# Nanobody changes at the interface with a DUF7352 domain-containing protein

Target, a DUF7352 domain-containing protein from Pseudomonadota: MTSTVWKATLQLRDVQDITVPEGAEMLTAREQHGQVCVWFKCDPLALKVKRRIALVGTGHPAPDDARYLGSAHLDGGHLILHVFERGAS

Starting nanobody, numbered sequentially rather than by an antibody scheme: QVQLQESGGGLVQAGGSLRLSCAASGTLFNIISRGWYRQAPGKERELVASIFKRGSTNYADSVKGRFTISRDNAKNTVYLQMNSLKPEDTAVYYCAVLRWGSSPYSFLKTYWGQGTQVTVSS

Co-folded model of the target and the binder:
């Protein structure tokens, strides 16, 4: 099985689910071309599952049960969103 | 509360143009961005164009070079100029405003308009 790196483009929402291959390893989140993106290492042949992502602004409460993936700098640095994966069973 | 009124939708022949307008009223401070989304039957709602508070714009790849988002801050209105329309552009178009919310667990609050139908015939 050969793993690869895929990208998901996020919506600007507090909480959202993304569909990724099961067992995907979340690598990083950052801005690309004005959008918030998450990259992950995965087996492209694995069945798809939902993973929960939260976006948090600077100065707002961060989720306690979450893993930090990175931050996106939007609108020329005037909007900064911190990206977390919420705990999943 | 933000209220959004879209206008400018309708039926147009392929290659034609339409201009959508969205007037916003209500609580208009702490705006992050304004924009347009669309939803065709059987498909998910997708971003078409957005404009951030400081003027950065985003466009879906499928509309780049054909659509232009602009705004008139004095009228609290955003516009979508749609040129070179294709049948694939047929959808309900929704105006959206994204603002900072006040809830500890709802910091990004999106308000939606009722939607306006755009139909592009061949």
């Amino acid at each position: 099985m050969t793993s690869t790196v895929w990208k998901a483009t996020l919506q600007l929402r507090d909480v959202q689910d993304i569909t990724v291959p099961e067992g995907a390893e979340m690598l990083t989140a950052r801005e690309q071309h004005g959008q918030v993106c998450v990259w992950f290492k995965c087996d492209p042949l694995a069945l798809k599952v939902k993973r929960r992502i939260a976006l948090v602004g600077t100065g707002h409460p961060a989720p306690d049960d979450a893993r930090y993936l990175g931050s996106a700098h939007l609108d020329g640095g005037h909007l900064i969103l911190h990206v977390f994966e919420r705990g999943a069973s | 509360q933000v209220q959004l009124q879209e206008s400018g939708g309708g039926l147009v022949q392929a290659g034609g143009s339409l201009r959508l307008s969205c007037a916003a009223s209500g609580t208009l401070f702490n705006i992050i961005s304004r924009g347009w989304y669309r939803q065709a039957p059987g498909k998910e709602r997708e971003l078409v164009a957005s404009i951030f508070k400081r003027g950065s714009t985003n466009y879906a790849d499928s509309v780049k070079g054909r659509f232009t988002i602009s705004r008139d801050n004095a009228k609290n209105t955003v516009y979508l100029q749609m040129n070179s329309l294709k049948p694939e552009d047929t959808a309900v178009y929704y105006c959206a405003v994204l603002r900072w919310g006040s809830s500890p667990y709802s910091f990004l609050k999106t308000y939606w308009g009722q939607g306006t139908q755009v139909t592009v015939s061949s």

All structures were generated by a model, and the effects on binding were predicted from them, not measured.

## CDR2 at target Asp75, CDR3 at target Leu12 and His60

In round 1, introducing K53P+S56A into the starting design, the initial reference, was predicted to weaken binding. Binder Ser56 in CDR2 had hydrogen-bonded to target Asp75 through both side chain and backbone, whereas alanine, lacking the hydroxyl, only grazed it. Position 53 stayed peripheral, and binder Leu108 lost contact with target Leu55. The missing bonds offered a plausible cause, although proline may also have strained the loop.

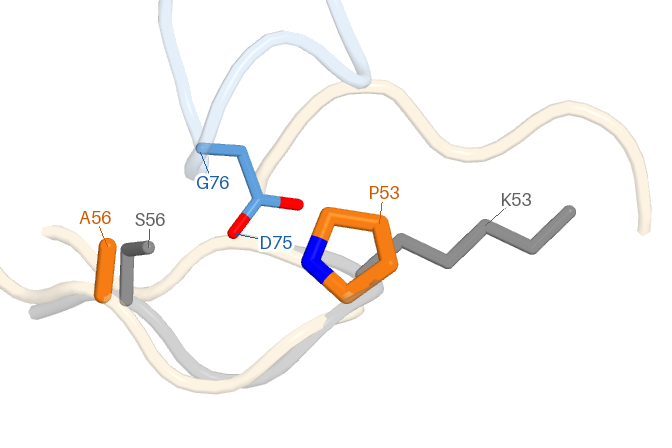
K53P+S56A near target Asp75 and Gly76, with old side chains in gray, new ones in orange and target residues in blue. These views use one predicted model apiece and draw its polar contacts as dashes; the text counts only contacts that most of the models share.

According to the model, K53L+L98D in round 2 likely diminished binding. Binder Leu53 gained a backbone hydrogen bond to target Asp75, while Asp98 in CDR3 lay against target Leu12, as the leucine had. Binder Phe52 shifted from target Leu12 to Leu74. Pressing a carboxylate against a nonpolar side chain was probably costly, but neither change was tested alone.

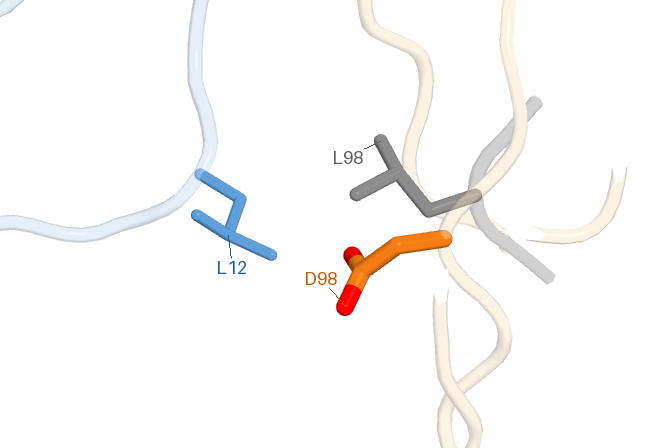
L98D beside target Leu12.

Round 3 compared K53R+F107G with the reference, and predicted binding was about equivalent. Binder Phe107 in CDR3 had rested on target His60 and Pro61 and made a backbone hydrogen bond to Asp14. Glycine kept only faint contact, and binder Arg53 was as peripheral as the lysine. The contacts did not explain why losing the ring cost so little. The starting design remained the reference.

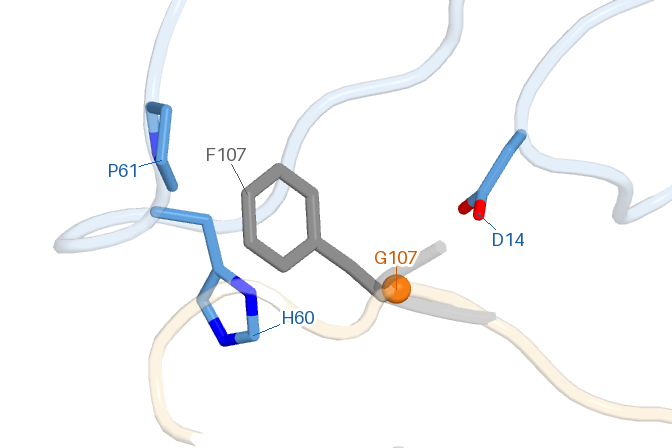
F107G with target Asp14, His60 and Pro61.

When S56Q+W100R was introduced in round 4, binding was predicted to improve, and the pair was carried forward. The longer amide of binder Gln56 hydrogen-bonded to target Glu31 and the backbone of Asp75. In CDR3, Arg100 gave up the tryptophan's packing against target Gly57, His60, Leu79 and Leu81, while binder Pro104 gained a backbone hydrogen bond to target His60 and contact with Pro61. The gain could have come from the glutamine's reach, a resettled CDR3, or both.

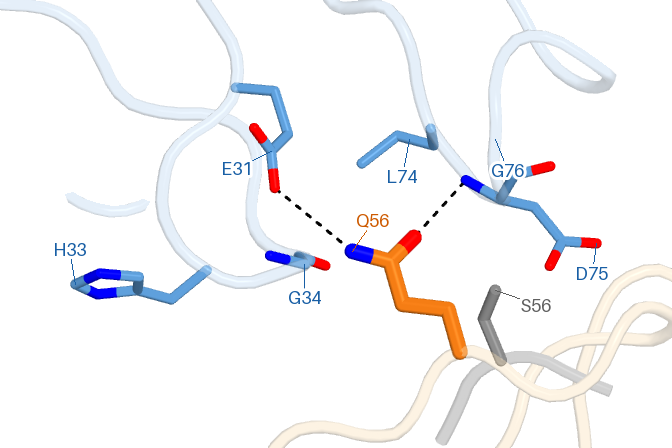
S56Q among target Glu31, Gly34, Asp75 and their neighbors.

The model indicated that R54G, in round 5, likely had little effect on binding, and it was not kept. Glycine preserved the backbone hydrogen bond from this CDR2 position to target Asp75 but lost the arginine's packing against Asp75 and His78. The bond from binder Gln56 to target Glu31 also disappeared. Neither that bond nor the arginine side chain therefore seemed essential.

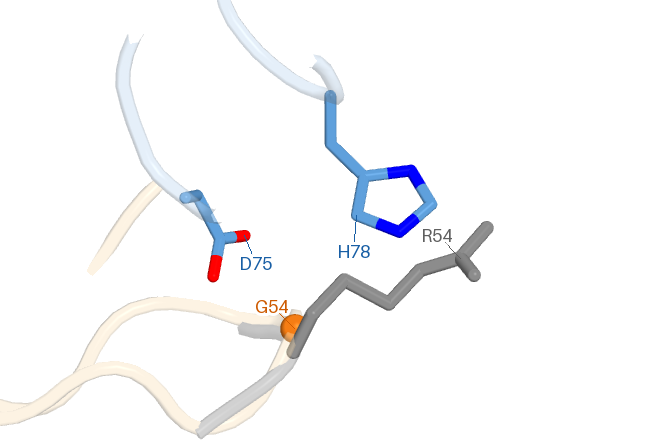
R54G next to target Asp75 and His78.

## The surface around target Leu12 and Asp14

In round 6, L108F gave stronger predicted binding than the reference and was adopted. Binder Leu108 in CDR3 already lay against target Leu12, Arg13, Leu55 and Leu81, with a backbone hydrogen bond to Asp14. Phenylalanine retained all of this and added packing against Asp14. Because the change came alone, the gain belonged to this position, probably because the larger, flat ring filled the leucine-lined site more completely.

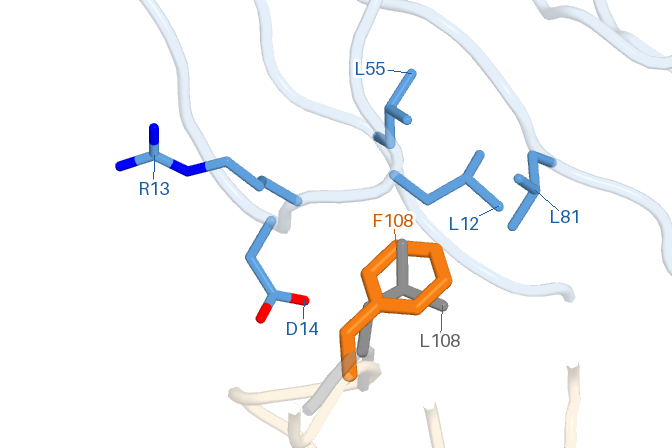
L108F among target Leu12, Arg13, Asp14, Leu55 and Leu81.

With F52L introduced in round 7, binding was expected to weaken. The ring of binder Phe52 in CDR2 had spanned target Leu12, Gly34, Leu74, Asp75 and Leu79, of which leucine reached only Asp75. Binder Gln56 and Asn58 also stopped packing against target Gly34. Nonpolar character alone was apparently insufficient, and the site seemed to need the breadth of a ring to reach the target's leucines.

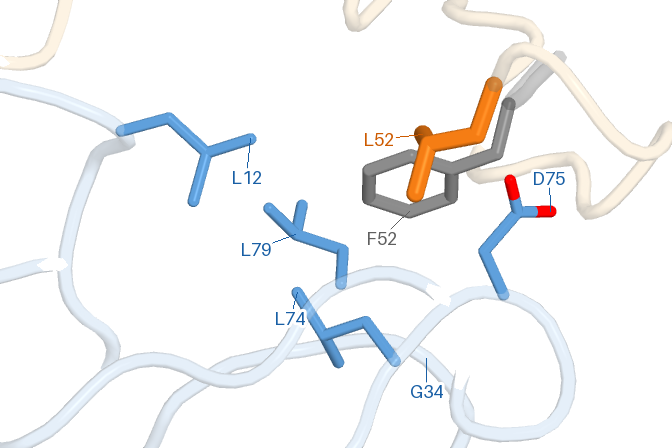
F52L with target Leu12, Gly34, Leu74, Asp75 and Leu79.

By the model's account, S106A in round 8 likely left binding about the same, so serine stayed. Removing the hydroxyl of binder Ser106 in CDR3 removed its hydrogen bond to target Asp14. That bond may have added little because the backbones of binder residues 107 and 108 still engaged the same aspartate.

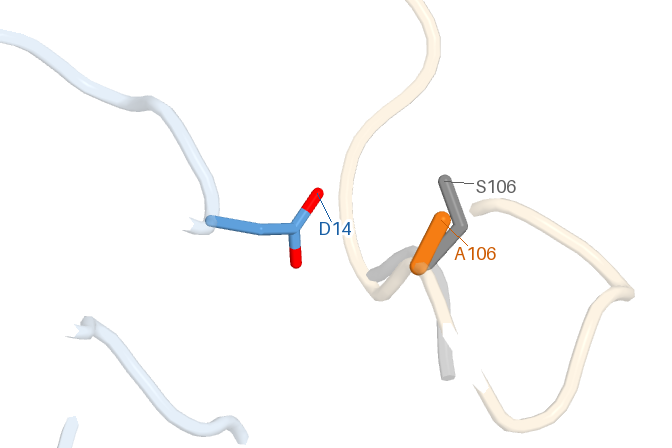
S106A beside target Asp14.

Set against the reference in round 9, K53L+F108R was predicted to bind far more weakly. Binder Arg108 formed a salt bridge with target Asp14, but lost the backbone hydrogen bond to it and the packing against Leu55 and Leu81. Neighboring binder Phe107 withdrew from target Gly57 and Leu79, while position 53 remained marginal. A charge in the nonpolar site was the likelier cause, although the pairing left this unproven.

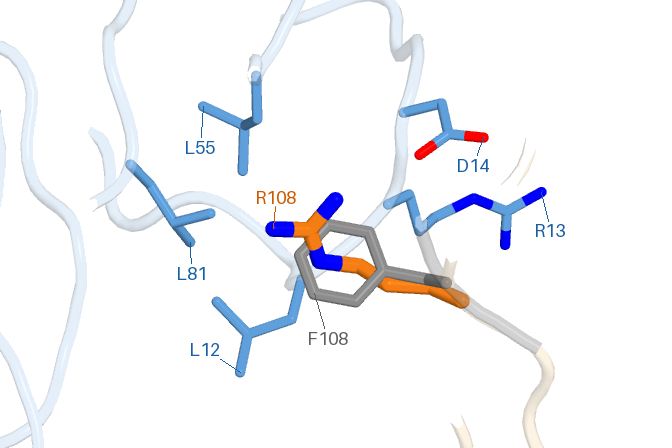
F108R among target Leu12, Arg13, Asp14, Leu55 and Leu81.

## CDR2 across target Gly34, His78 and Leu79

Introducing R54F+N58A in round 10 improved computed binding, and both changes entered the reference. Binder Phe54 kept the backbone hydrogen bond to target Asp75 and the packing against Asp75 and His78, though not the arginine's hydrogen bond to His78. Binder Ala58 still touched target Gly34 but gave up a hydrogen bond to its backbone and contact with Gln35. The contacts alone did not explain the gain. A ring may have suited the histidine better than a flexible, charged chain, but the alanine could also have contributed.

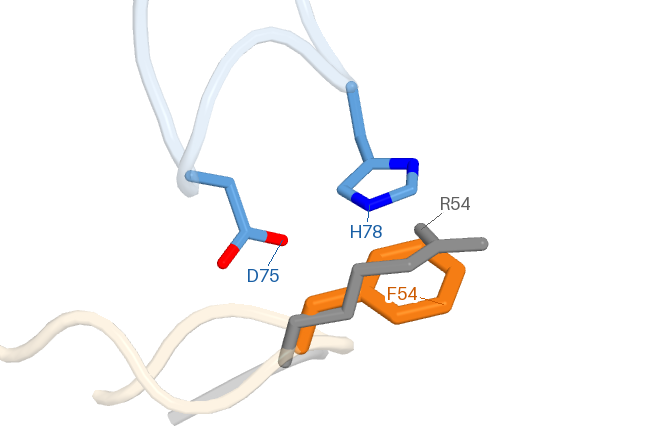
R54F next to target Asp75 and His78.

The model suggested that F52N+L98M, in round 11, likely diminished binding greatly. In the reference, binder Phe52 had covered target Leu12, Leu74, Asp75 and Leu79, and binder Leu98 had also met Leu12. The variant could not be placed reliably on the target, so its contacts were unknown. A small polar amide was presumably a poor substitute for the ring, though a cost from methionine could not be excluded.

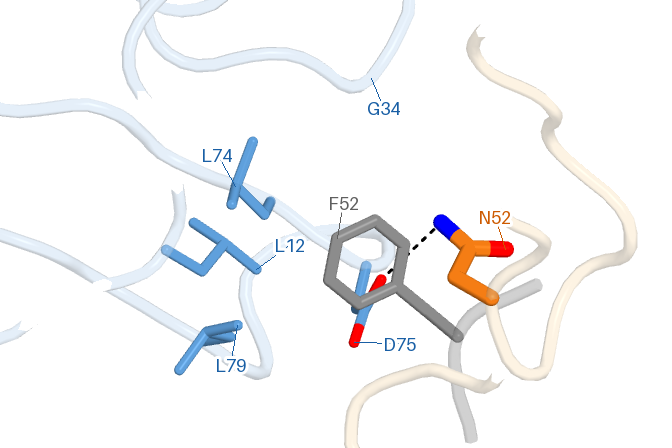
F52N with target Leu12, Gly34, Leu74, Asp75 and Leu79.

## CDR3 along target His60 and Asp14

In round 12, S103Y+P104G was roughly equivalent to the reference in predicted binding and was not retained. Binder Ser103 had only brushed target His60, whereas tyrosine lay against Gly59. The backbone hydrogen bond to target His60 passed from binder Pro104 to Tyr105. Elsewhere, binder Phe52 lost target Leu74, and binder Ser106 lost its bond to target Asp14. This stretch of CDR3 appeared able to rearrange at little net cost.

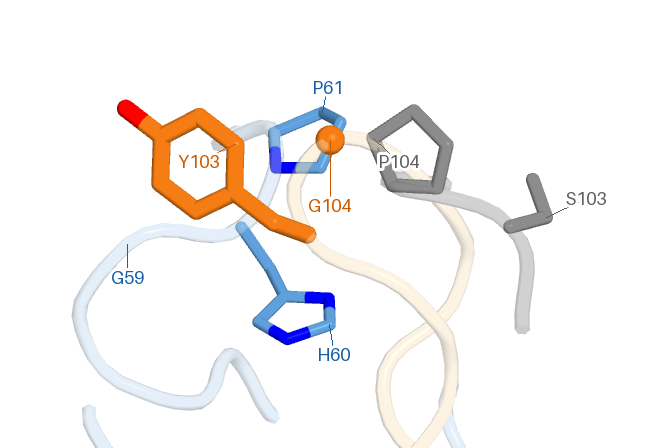
S103Y+P104G near target Gly59, His60 and Pro61.

When F54T+F107L was introduced in round 13, modelled binding weakened. Binder Thr54 added a side-chain hydrogen bond to target Asp75, but the backbones of binder Gly55 and Gln56 lost theirs. Binder Leu107 left target Leu79 and Leu81 and packed toward Asp14, Leu55 and Val56. Since glycine had been tolerated at 107, the disturbance in CDR2 seemed the likelier cause, although that tolerance was seen in an earlier reference.

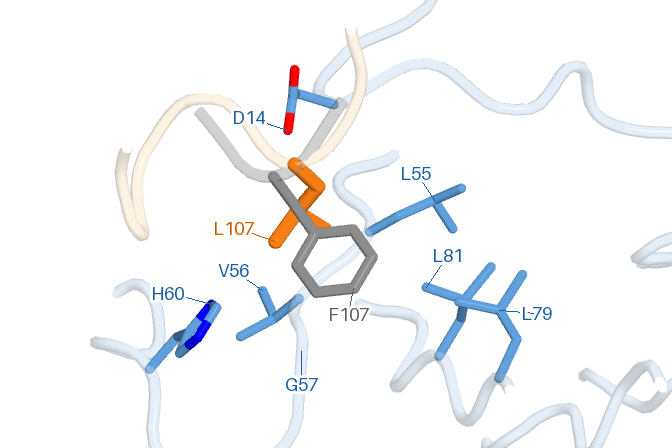
F107L among target Asp14, Leu55, Val56, Gly57, His60, Leu79 and Leu81.

Judging from the model, K53N+F108W in round 14 likely diminished binding by a large margin. Binder Trp108 touched the same target residues as phenylalanine, yet the hydrogen bonds from binder positions 106, 107 and 108 to target Asp14 were all lost. The bulkier indole may have displaced the loop. Binder Asn53 also lost the backbone hydrogen bond that Lys53 by then made to target Asp75, so either change could have contributed.

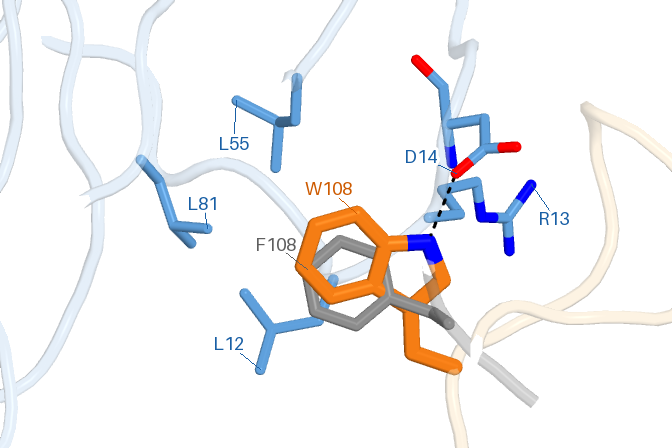
F108W with target Leu12, Arg13, Asp14, Leu55 and Leu81.

## The CDR2 rings around target Asp75

In round 15, F54N gave weaker predicted binding than the reference. Binder Asn54 kept its own backbone hydrogen bond to target Asp75 but no longer lay against His78. The backbones of binder Lys53, Gly55 and Gln56 all lost their bonds to the aspartate. This isolated change suggested that phenylalanine helped hold the CDR2 turn in a shape that could wrap around it.

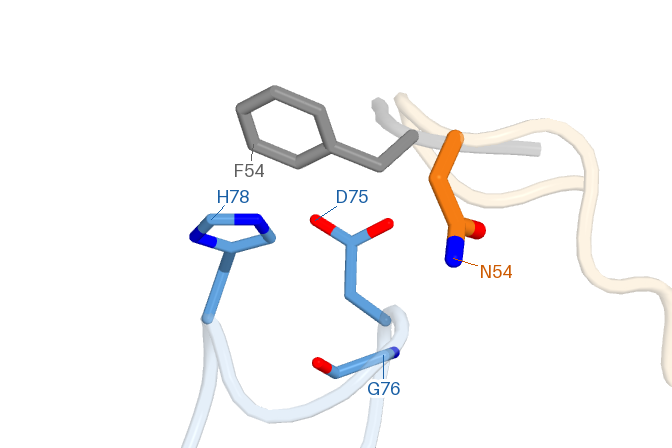
F54N beside target Asp75, Gly76 and His78.

Introducing F52G+P104Y in round 16 was predicted to weaken binding. Without a side chain, binder position 52 lost its hold on target Leu12, Leu74 and Leu79 and scarcely reached Asp75. In CDR3, Tyr104 kept the backbone hydrogen bond to target His60 and added contact with Pro61. The missing ring was the more plausible cause, in line with F52L.

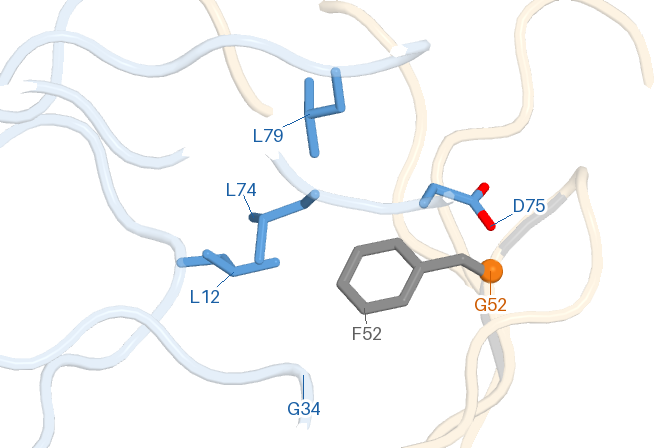
F52G with target Leu12, Gly34, Leu74, Asp75 and Leu79.

According to the model, F52R+A58S in round 17 likely diminished binding severely. Binder Arg52 made a salt bridge with target Asp75 and a hydrogen bond to the Gly34 backbone, and binder Ser58 traded contact with target Gly34 for a bond to Gln35. However, the ring's packing against the target's leucines vanished, as did the backbone bonds from binder residues 53 to 55 to target Asp75. The new polar contacts apparently could not repay those losses.

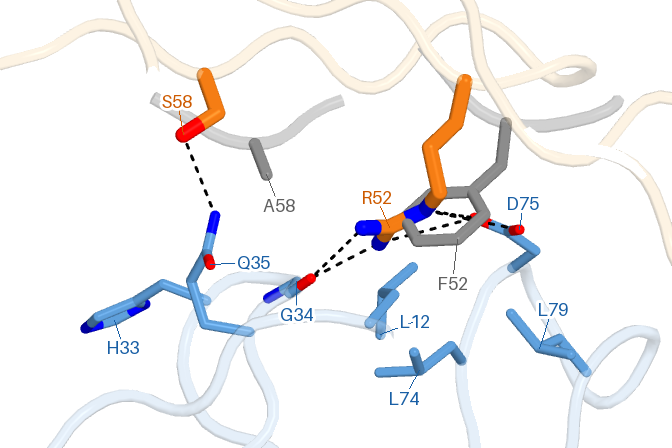
F52R+A58S among target Leu12, Gly34, Gln35, Leu74, Asp75 and Leu79.

## The whole interface

The best design was the reference established in round 10, carrying R54F+S56Q+N58A+W100R+L108F. It was predicted to bind far better than the starting nanobody, and its interface was modelled with confidence.

Final sequence: QVQLQESGGGLVQAGGSLRLSCAASGTLFNIISRGWYRQAPGKERELVASIFKFGQTAYADSVKGRFTISRDNAKNTVYLQMNSLKPEDTAVYYCAVLRRGSSPYSFFKTYWGQGTQVTVSS

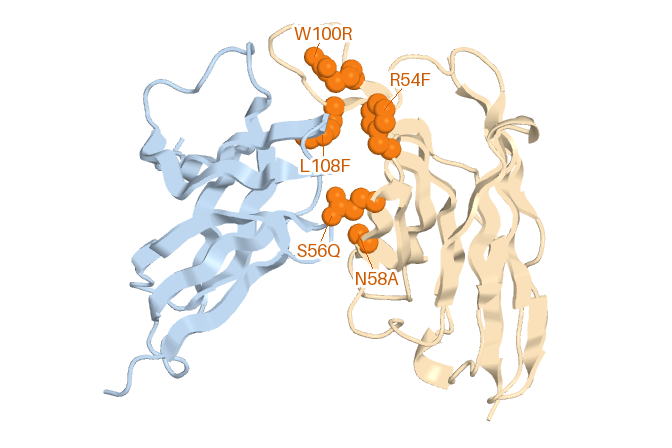
The whole final complex, with the target in pale blue, the binder in pale orange and side chains that differ from the start as orange spheres.

The predictions favored phenylalanine at binder positions 52, 54 and 108. Phe52 spanned target Leu12, Leu74 and Leu79, Phe54 lay against target His78, and Phe108 filled the site lined by target Leu12, Leu55 and Leu81. Beside these rings, the CDR2 backbone bonded to target Asp75 and the CDR3 backbone to target Asp14. Binder Gln56, Ala58 and Arg100 were favored only as members of pairs, and leucine remained the best-supported choice at 98. Binder positions 103, 104 and 106 tolerated the changes that left the rings in place, while the evidence at 107 was mixed.

The predictions argued against smaller or polar replacements for binder Phe52 and Phe54 and, from paired changes, against charge at 52, 98 or 108 and a ring as large as tryptophan at 108. They favored close-fitting nonpolar side chains that preserved the backbone hydrogen bonds to target Asp14 and Asp75 over salt bridges made at the expense of those bonds.